The face of the target that this binder covers mixes grease with negative charge. One helix offers leucines between glutamates, neighbouring strands add aromatic residues and a methionine, and the loops at the edges carry aspartates. The target is the N-terminal domain of an SseB-family protein from Methanobrevibacter, and the binder is a nanobody, a single antibody domain that grips with three loops called CDR1, CDR2 and CDR3. Every structure and outcome here comes from computer models; nothing has been tested in the lab.

Target sequence: MEINIEELKKVTLYCPTYKVDDDMNFIAFGDENNFKIAVFTTEEKYEAGYEYLKLDQQEQEYSLYTTDMELFIELAVNDDGFSGLIVNLPEDNMIVDSEKLASLK
Starting nanobody: EVQLVESGGGLVQPGGSLRLSCTASGMISLILEMGWYRQAPGNQRELAATINRRGTTTYADSVKGRFTISRDKNTVYLQMNSLKPEDTAVYYCHLDALKSGRTLGDYWGQGTQVTVSS

Co-folded model of the target and the binder:
């Protein structure tokens, strides 16, 4: 499978976030030295993940943050604690590790 | 602790030029956007110019053609040419960044005074 790197960098990602004080946070799994961020490749996948993660059942509000793959490629190069993405929970549950992301820089 | 250090302000005659700079330091995972906002006495803070991580720039209509924003790594610059008295304001550096891997935050400098007066 040949992937056009410039097209991959521009892939839109839908990311649930929540606010703590004045900061917005991605939903992440793991700890500060080894964490993965939950992202979704379509609005439909985001909605399924929102339901799966029960985000409508939390006291804090979750907001959609839209960005692209390039943000996470750059993050993988610049943050040793970031270990990758968990894509399209629950259906695909695909992991793209930070080493793979960094290789696309 | 993210810190923004601004410099380059001062007093200048109408038609003159100034170059502002702002350096971001601290635990920054990724800079998403940097920019300059300004606030004249009695007014709300308003956008002057921004530059995002892809290099895309945005300018307020009042400064287009006279101000140029640029960035080199963690430092943002504002070249201000053809300055007018209405450009007199405190100029604030702004940073939108990803810190600590997964936290999005925004930060402000303490401001630098620009005064355009004969």
């Amino acid at each position: 499978m040949e992937i056009n790197i410039e097209e991959l960098k521009k892939v839109t990602l839908y990311c649930p976030t929540y606010k703590v004080d004045d900061d917005m946070n991605f939903i992440a799994f793991g700890d500060e030295n080894n964490f993965k961020i939950a992202v979704f490749t379509t609005e439909e996948k985001y909605e399924a993940g929102y339901e799966y993660l029960k985000l409508d059942q939390q006291e804090q509000e979750y907001s959609l943050y839209t960005t692209d793959m390039e943000l996470f490629i750059e993050l993988a190069v610049n943050d040793d604690g970031f270990s990758g993405l968990i894509v399209n929970l629950p259906e695909d549950n695909m992991i793209v590790d930070s080493e793979k992301l960094a290789s696309l820089k | 602790e993210v810190q923004l250090v601004e410099s380059g302000g001062g007093l200048v005659q109408p038609g003159g030029s100034l170059r502002l700079s702002c350096t971001a330091s601290g635990m920054i995972s990724l800079i998403l956007e940097m920019g300059w906002y300004r606030q004249a006495p009695g007014n709300q803070r308003e956008l002057a110019a921004t530059i995002n991580r892809r290099g895309t720039t945005t300018y307020a209509d009042s400064v287009k053609g006279r101000f140029t924003i640029s960035r080199d790594k963690n430092t943002v610059y504002l070249q201000m040419n053809s300055l007018k008295p209405e450009d007199t304001a405190v100029y604030y550096c702004h940073l939108d960044a990803l810190k600590s891997g997964r936290t999005l935050g925004d930060y402000w400098g303490q401001g630098t005074q620009v005064t355009v007066s004969s």

Residues are numbered sequentially along each chain as shown. In the starting model, the nanobody's CDR1 places Leu30 and Leu32 on the target helix, against Glu74 and Leu71. In CDR2, Arg53 and Arg54 form salt bridges, attractions between opposite charges, with target acids. CDR3 does the most: Leu98 packs on Phe26 and Leu75, Lys99 pairs with Asp23, and Arg102 and Leu104 line up backbone to backbone with strand residues Phe26 and Met24. This design is the first current lead.

Q: What happens with the edit Gly101 to Ser? Gly101 sits in CDR3, and its backbone hydrogen-bonds to the target's Asp79.

A: The edit is inferior by the score, so the current lead stays. The model settles on no reliable placement for Ser101, so the contacts can't explain the drop. Serine does put a side chain where glycine has none, which may disturb a close fit.

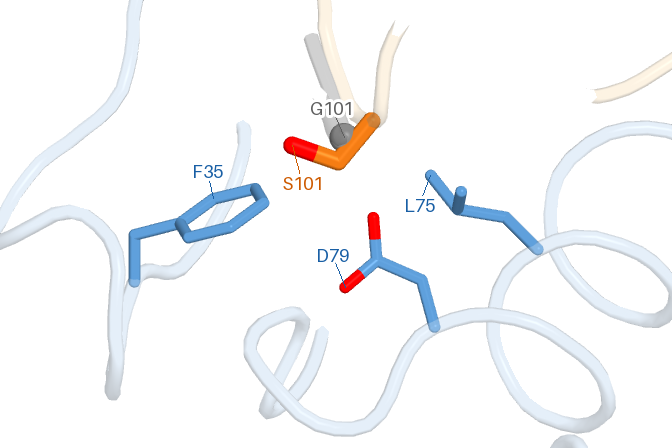
Gly101 to Ser near the target's Phe35, Leu75 and Asp79, with the old side chain in gray, the new one in orange and the target's residues in blue. Dashes in these pictures mark polar contacts in a single prediction; the text counts only contacts that most of the models share.

Q: In CDR2, how does Arg54 to Lys fare? Arg54 holds a salt bridge with the target's Asp68.

A: Predicted binding is improved, and the design with Lys54 becomes the current lead. Lys54 keeps the salt bridge with Asp68, as expected when one positive charge replaces another. The listed contacts look the same, so they don't show where the gain comes from.

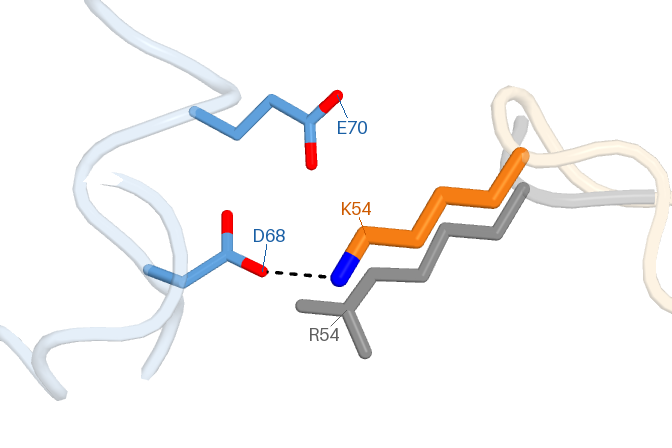
Arg54 to Lys beside the target's Asp68 and Glu70.

Q: Does Gly101 to Ser behave differently now that the lead carries Lys54? The glycine's backbone still bonds to Asp79.

A: By the score this version is far inferior, and the lead is kept. Ser101 has no dependable modelled position here either. The added side chain may again be hard to accommodate, though the contacts can't confirm it.

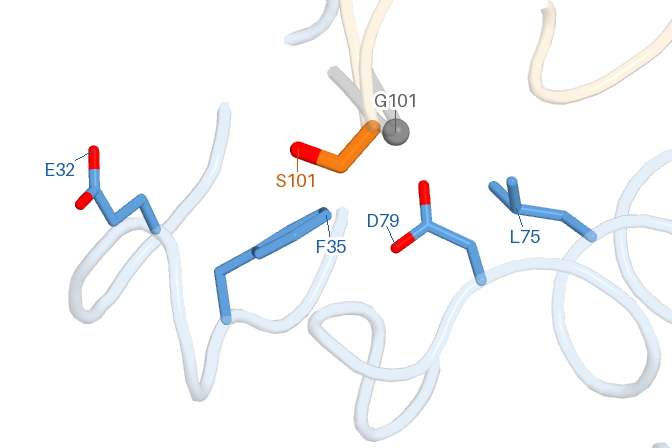
Gly101 to Ser on the lead with Lys54, near the target's Glu32, Phe35, Leu75 and Asp79.

Q: What do two edits do together, Arg53 to Glu in CDR2 and Leu104 to Met in CDR3? Arg53 forms salt bridges with Asp68 and Glu74 and packs on Leu71. Leu104 pairs its backbone with Met24 and packs on Met24 and Tyr65.

A: Predicted binding is reduced, and neither edit is carried forward. The model is unsure of both new side chains. Glutamate probably suits this spot poorly, since it sets a negative charge near target acids, but the round can't separate its effect from that of Met104.

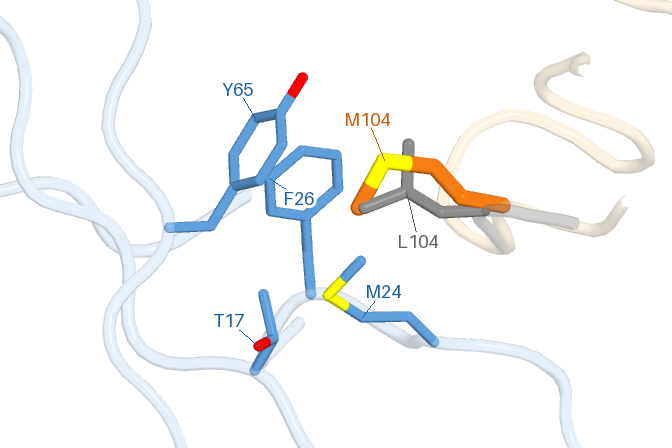
Leu104 to Met among the target's Thr17, Met24, Phe26 and Tyr65.

Q: What if Thr103 to Asp puts an acid in CDR3? Thr103 packs on Asp23 and Asn25 and hydrogen-bonds to Asn25.

A: The result is far inferior by the score, and the current lead is unchanged. No trustworthy contacts can be read for Asp103. A likely reason is repulsion: the new negative charge would sit near the target's own Asp23.

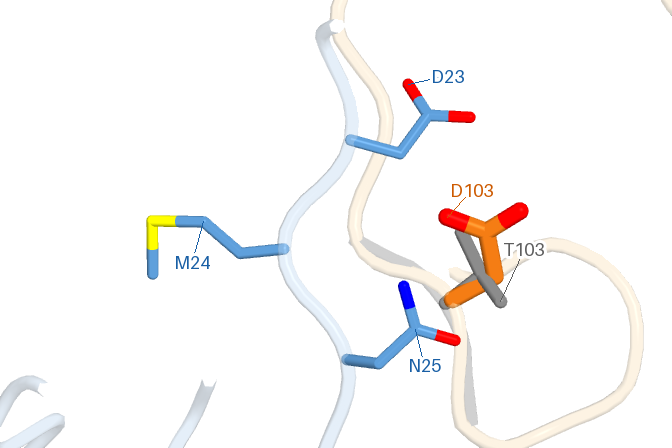
Thr103 to Asp near the target's Asp23, Met24 and Asn25.

Q: Would a greasy side chain suit position 101, as in Gly101 to Leu? The glycine offers only its backbone bond to Asp79.

A: Predicted binding is strongly reduced, so glycine remains. Leu101 can't be placed with confidence. Leucine is bulky and can't form hydrogen bonds through its side chain, which may be a poor match for a spot beside an aspartate.

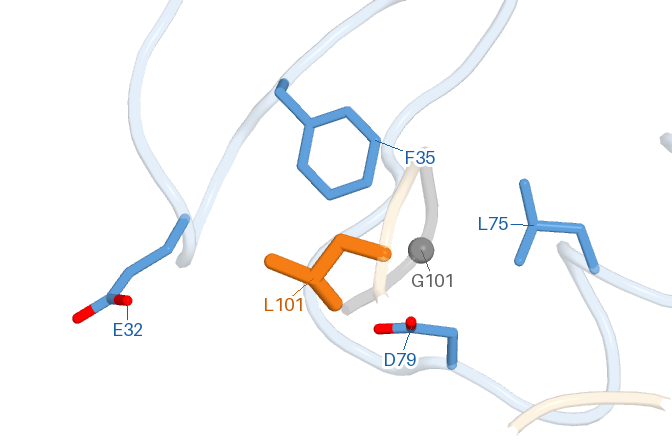
Gly101 to Leu near the target's Glu32, Phe35, Leu75 and Asp79.

Q: How does Leu32 to Arg do in CDR1? Leu32 packs on Leu71 of the target helix.

A: It is far inferior by the score, and the edit is dropped. The model gives no firm position for Arg32. Swapping a greasy side chain for a charged one probably costs the contact with Leu71, even with acids elsewhere on the helix.

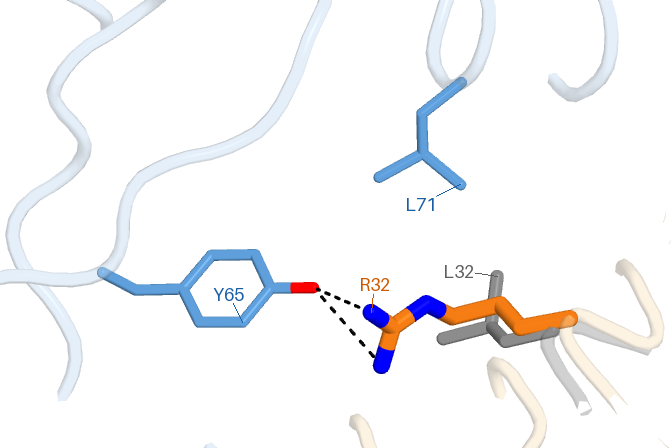
Leu32 to Arg beside the target's Tyr65 and Leu71.

Q: Can position 105 take a large aromatic ring, as in Gly105 to Tyr? This CDR3 glycine only grazes the target's Asp23.

A: Here too the predicted loss of binding is large, and the lead keeps Gly105. Where Tyr105 would sit is unclear in the model. Size is the likely problem, because tyrosine brings far more bulk than glycine.

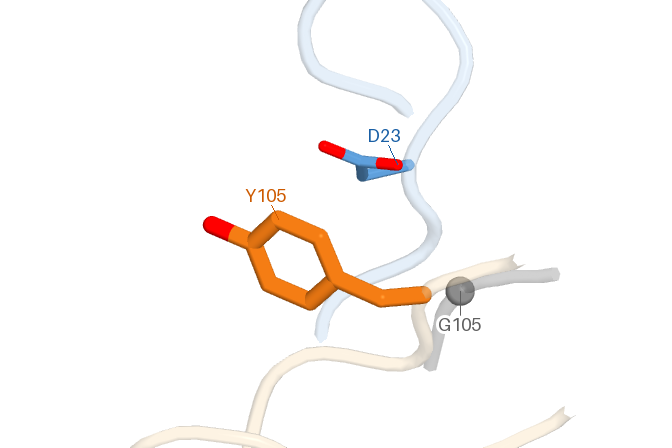
Gly105 to Tyr next to the target's Asp23.

Q: And a much smaller change at the same place, Gly105 to Ala? The starting point is the same light touch on Asp23.

A: This one is superior by the score, and Ala105 joins the current lead. Ala105 still only grazes Asp23, while nearby Thr103 no longer packs on Asn25. The contacts therefore don't account for the gain; alanine may simply make the loop a little less flexible than glycine does.

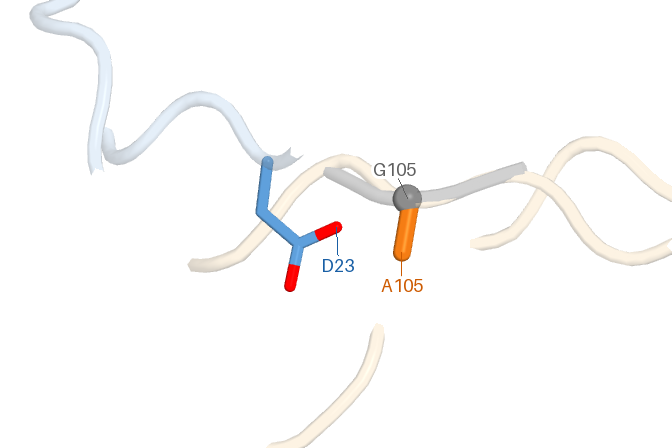
Gly105 to Ala next to the target's Asp23.

Q: With Ala105 in place, what does Gly101 to Ser do? As before, the glycine's backbone bonds to Asp79.

A: Predicted binding falls sharply, and the lead is not replaced. Ser101 again lacks a confident position. The added side chain seems poorly tolerated in this version of the loop as well, for reasons the contacts don't reveal.

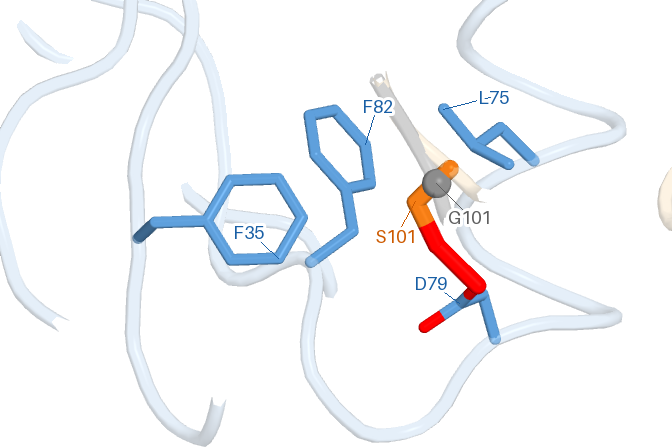
Gly101 to Ser on the lead with Ala105, near the target's Phe35, Leu75, Asp79 and Phe82.

Q: Leu32 packs on Leu71; what follows from Leu32 to Pro?

A: The edit is far inferior by the score, and leucine stays in the lead. Pro32 has no clear modelled contacts. Proline is nonpolar, so polarity is not the issue; its smaller, ring-locked shape may disturb CDR1 and reach the helix less well.

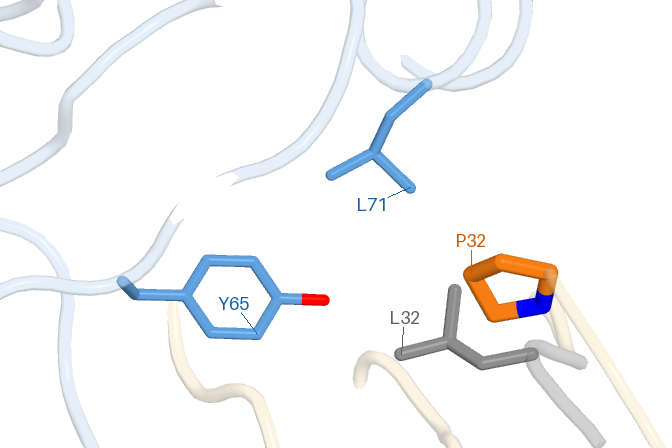
Leu32 to Pro beside the target's Tyr65 and Leu71.

Q: Does an acid work at position 105, as in Ala105 to Glu? Ala105 lightly touches Asp23.

A: Predicted binding is much reduced, and the lead holds on to Ala105. The model can't fix Glu105 in place. Glutamate is both larger than alanine and negatively charged next to an aspartate, and either could hurt.

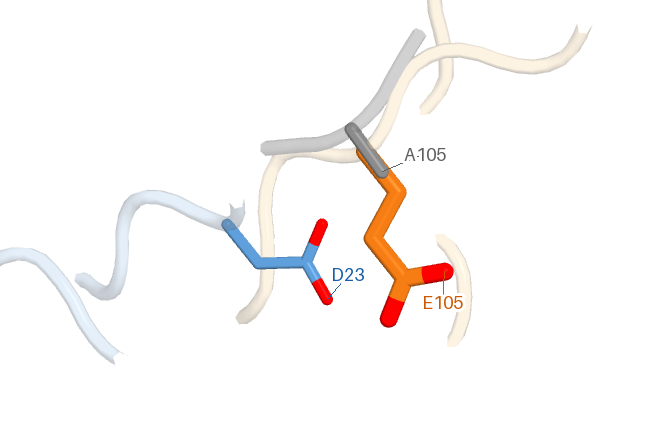
Ala105 to Glu next to the target's Asp23.

Q: What do Arg53 to Phe in CDR2 and Ala97 to Phe in CDR3 do as a pair? Arg53 has its salt bridges to Asp68 and Glu74 and packs on Leu71, while Ala97 has no steady contact with the target.

A: Together they are superior by the score, and both enter the current lead. Phe53 gives up the salt bridges and packs across Glu70, Leu71 and Glu74. Lys54 now also packs on Glu70, Leu98 loses Phe26, and Phe97 still makes no steady contact. The broad greasy ring of Phe53 probably suits Leu71, but the gain can't be assigned to either edit.

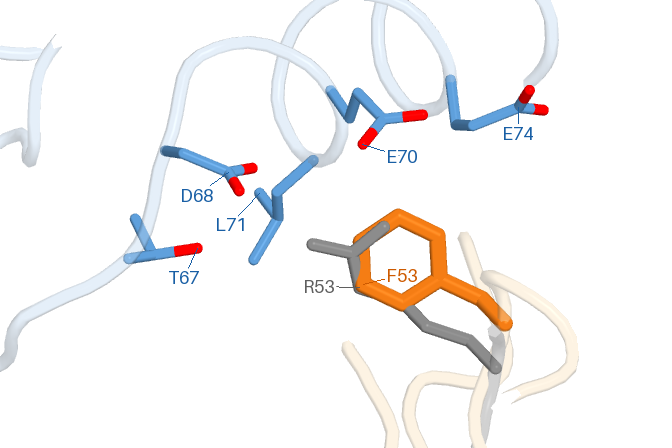
Arg53 to Phe over the target's Thr67, Asp68, Glu70, Leu71 and Glu74.

Q: What about Leu30 to Tyr in CDR1 with Leu104 to Ile in CDR3? Leu30 packs on Glu74; Leu104 pairs its backbone with Met24 and packs on Met24, Phe26 and Tyr65.

A: The pair is far inferior by the score, so both leucines remain. Tyr30 gains a hydrogen bond to Glu74 and packs on Asn78 too, and Ile104 keeps every contact of Leu104. Elsewhere, Ser29 loses its contacts with Asp79 and Leu98 loses Leu75, though Thr103 regains Asn25. Those losses may contribute, but they hardly explain so large a drop, and the two edits can't be told apart.

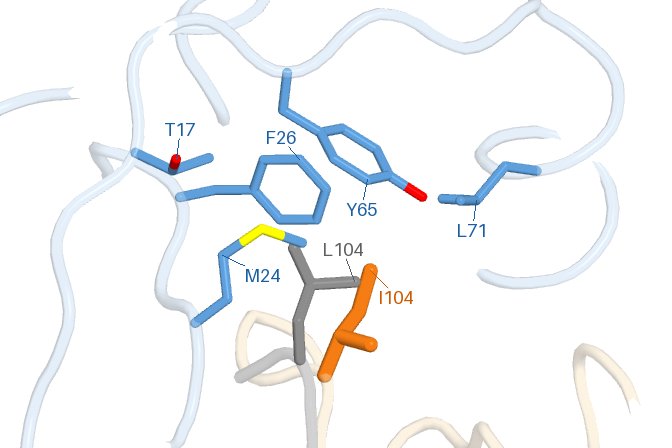
Leu104 to Ile among the target's Thr17, Met24, Phe26, Tyr65 and Leu71.

Q: How does Leu98 to Ile compare? In the lead, this CDR3 leucine packs on Leu75 of the helix.

A: Predicted binding is improved, and Ile98 is carried forward. Ile98 packs on both Leu71 and Leu75. The two side chains are equally greasy, so isoleucine's different branching probably lets it cover more of the leucine patch.

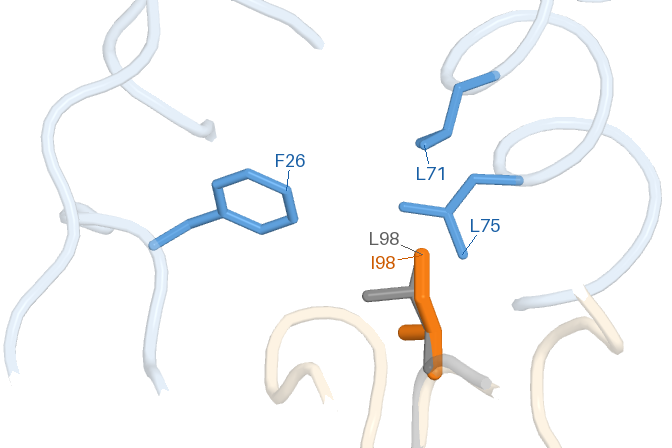
Leu98 to Ile near the target's Phe26, Leu71 and Leu75.

Q: What happens when Ser100 to Asn and Gly101 to Ser arrive together in CDR3? Ser100 brushes Phe35 and Asp79, and Gly101 bonds to Asp79 through its backbone.

A: The double edit is superior by the score and becomes the current lead. Ser101 hydrogen-bonds to Asp79 and packs on Gly81 and Phe82, while Asn100 only brushes Phe35. Leu30 gains Asn78, and Arg102 loses Ala28. The extra contacts of Ser101 likely help, but whether it depends on Asn100 or on earlier changes to the lead is not settled.

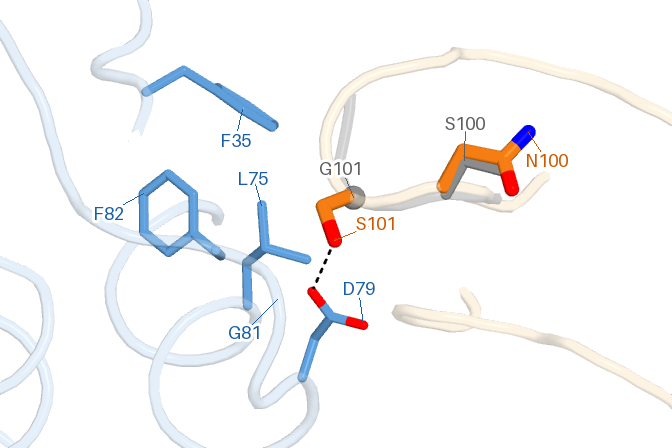
Ser100 to Asn and Gly101 to Ser near the target's Phe35, Leu75, Asp79, Gly81 and Phe82.

That last lead is the best design overall, and by the score it is far superior to the starting nanobody.

Final nanobody: EVQLVESGGGLVQPGGSLRLSCTASGMISLILEMGWYRQAPGNQRELAATINFKGTTTYADSVKGRFTISRDKNTVYLQMNSLKPEDTAVYYCHLDFIKNSRTLADYWGQGTQVTVSS

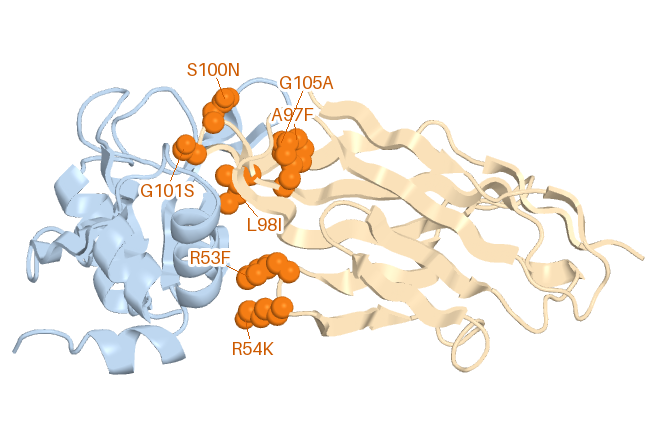
The whole final complex, with the target in pale blue, the binder in pale orange and the side chains that differ from the start as orange spheres.

What, then, do the predictions favor against this target? On the helix, they favor greasy side chains that cover Leu71 and Leu75: Leu32, where arginine and proline both do badly, and Ile98, which outscores leucine. Phe53 fits the same pattern, though it was only tried alongside Phe97. Leu30 also packs here, and its one replacement, tyrosine, was tried only in a pair.

Around that patch, positive charge suits the acids. Lys54 pairs with Asp68 and Glu70, and Lys99 with Asp23; position 54 favors lysine over arginine, while Lys99 was never varied. Added acids are best avoided: aspartate at 103 and glutamate at 105 both score far worse, and glutamate at 53 was part of a losing pair.

Along the strands, Arg102 and Leu104 hold the backbone pairing with Phe26 and Met24. Arg102 was never changed, and methionine and isoleucine at 104 appear only in losing pairs, so keeping leucine is the cautious choice. Thr103 should stay small and uncharged, to bond with Asn25 beside Asp23. Position 105 wants something small, with alanine ahead of glycine and tyrosine far behind.

Position 101, facing Asp79, calls for the most care. Leucine does badly there, and serine does badly as a single edit on three earlier leads, yet serine together with Asn100 is favored in the last one. An edit's value can depend on the design around it, so a side chain that fails once may merit another try after its neighbours change.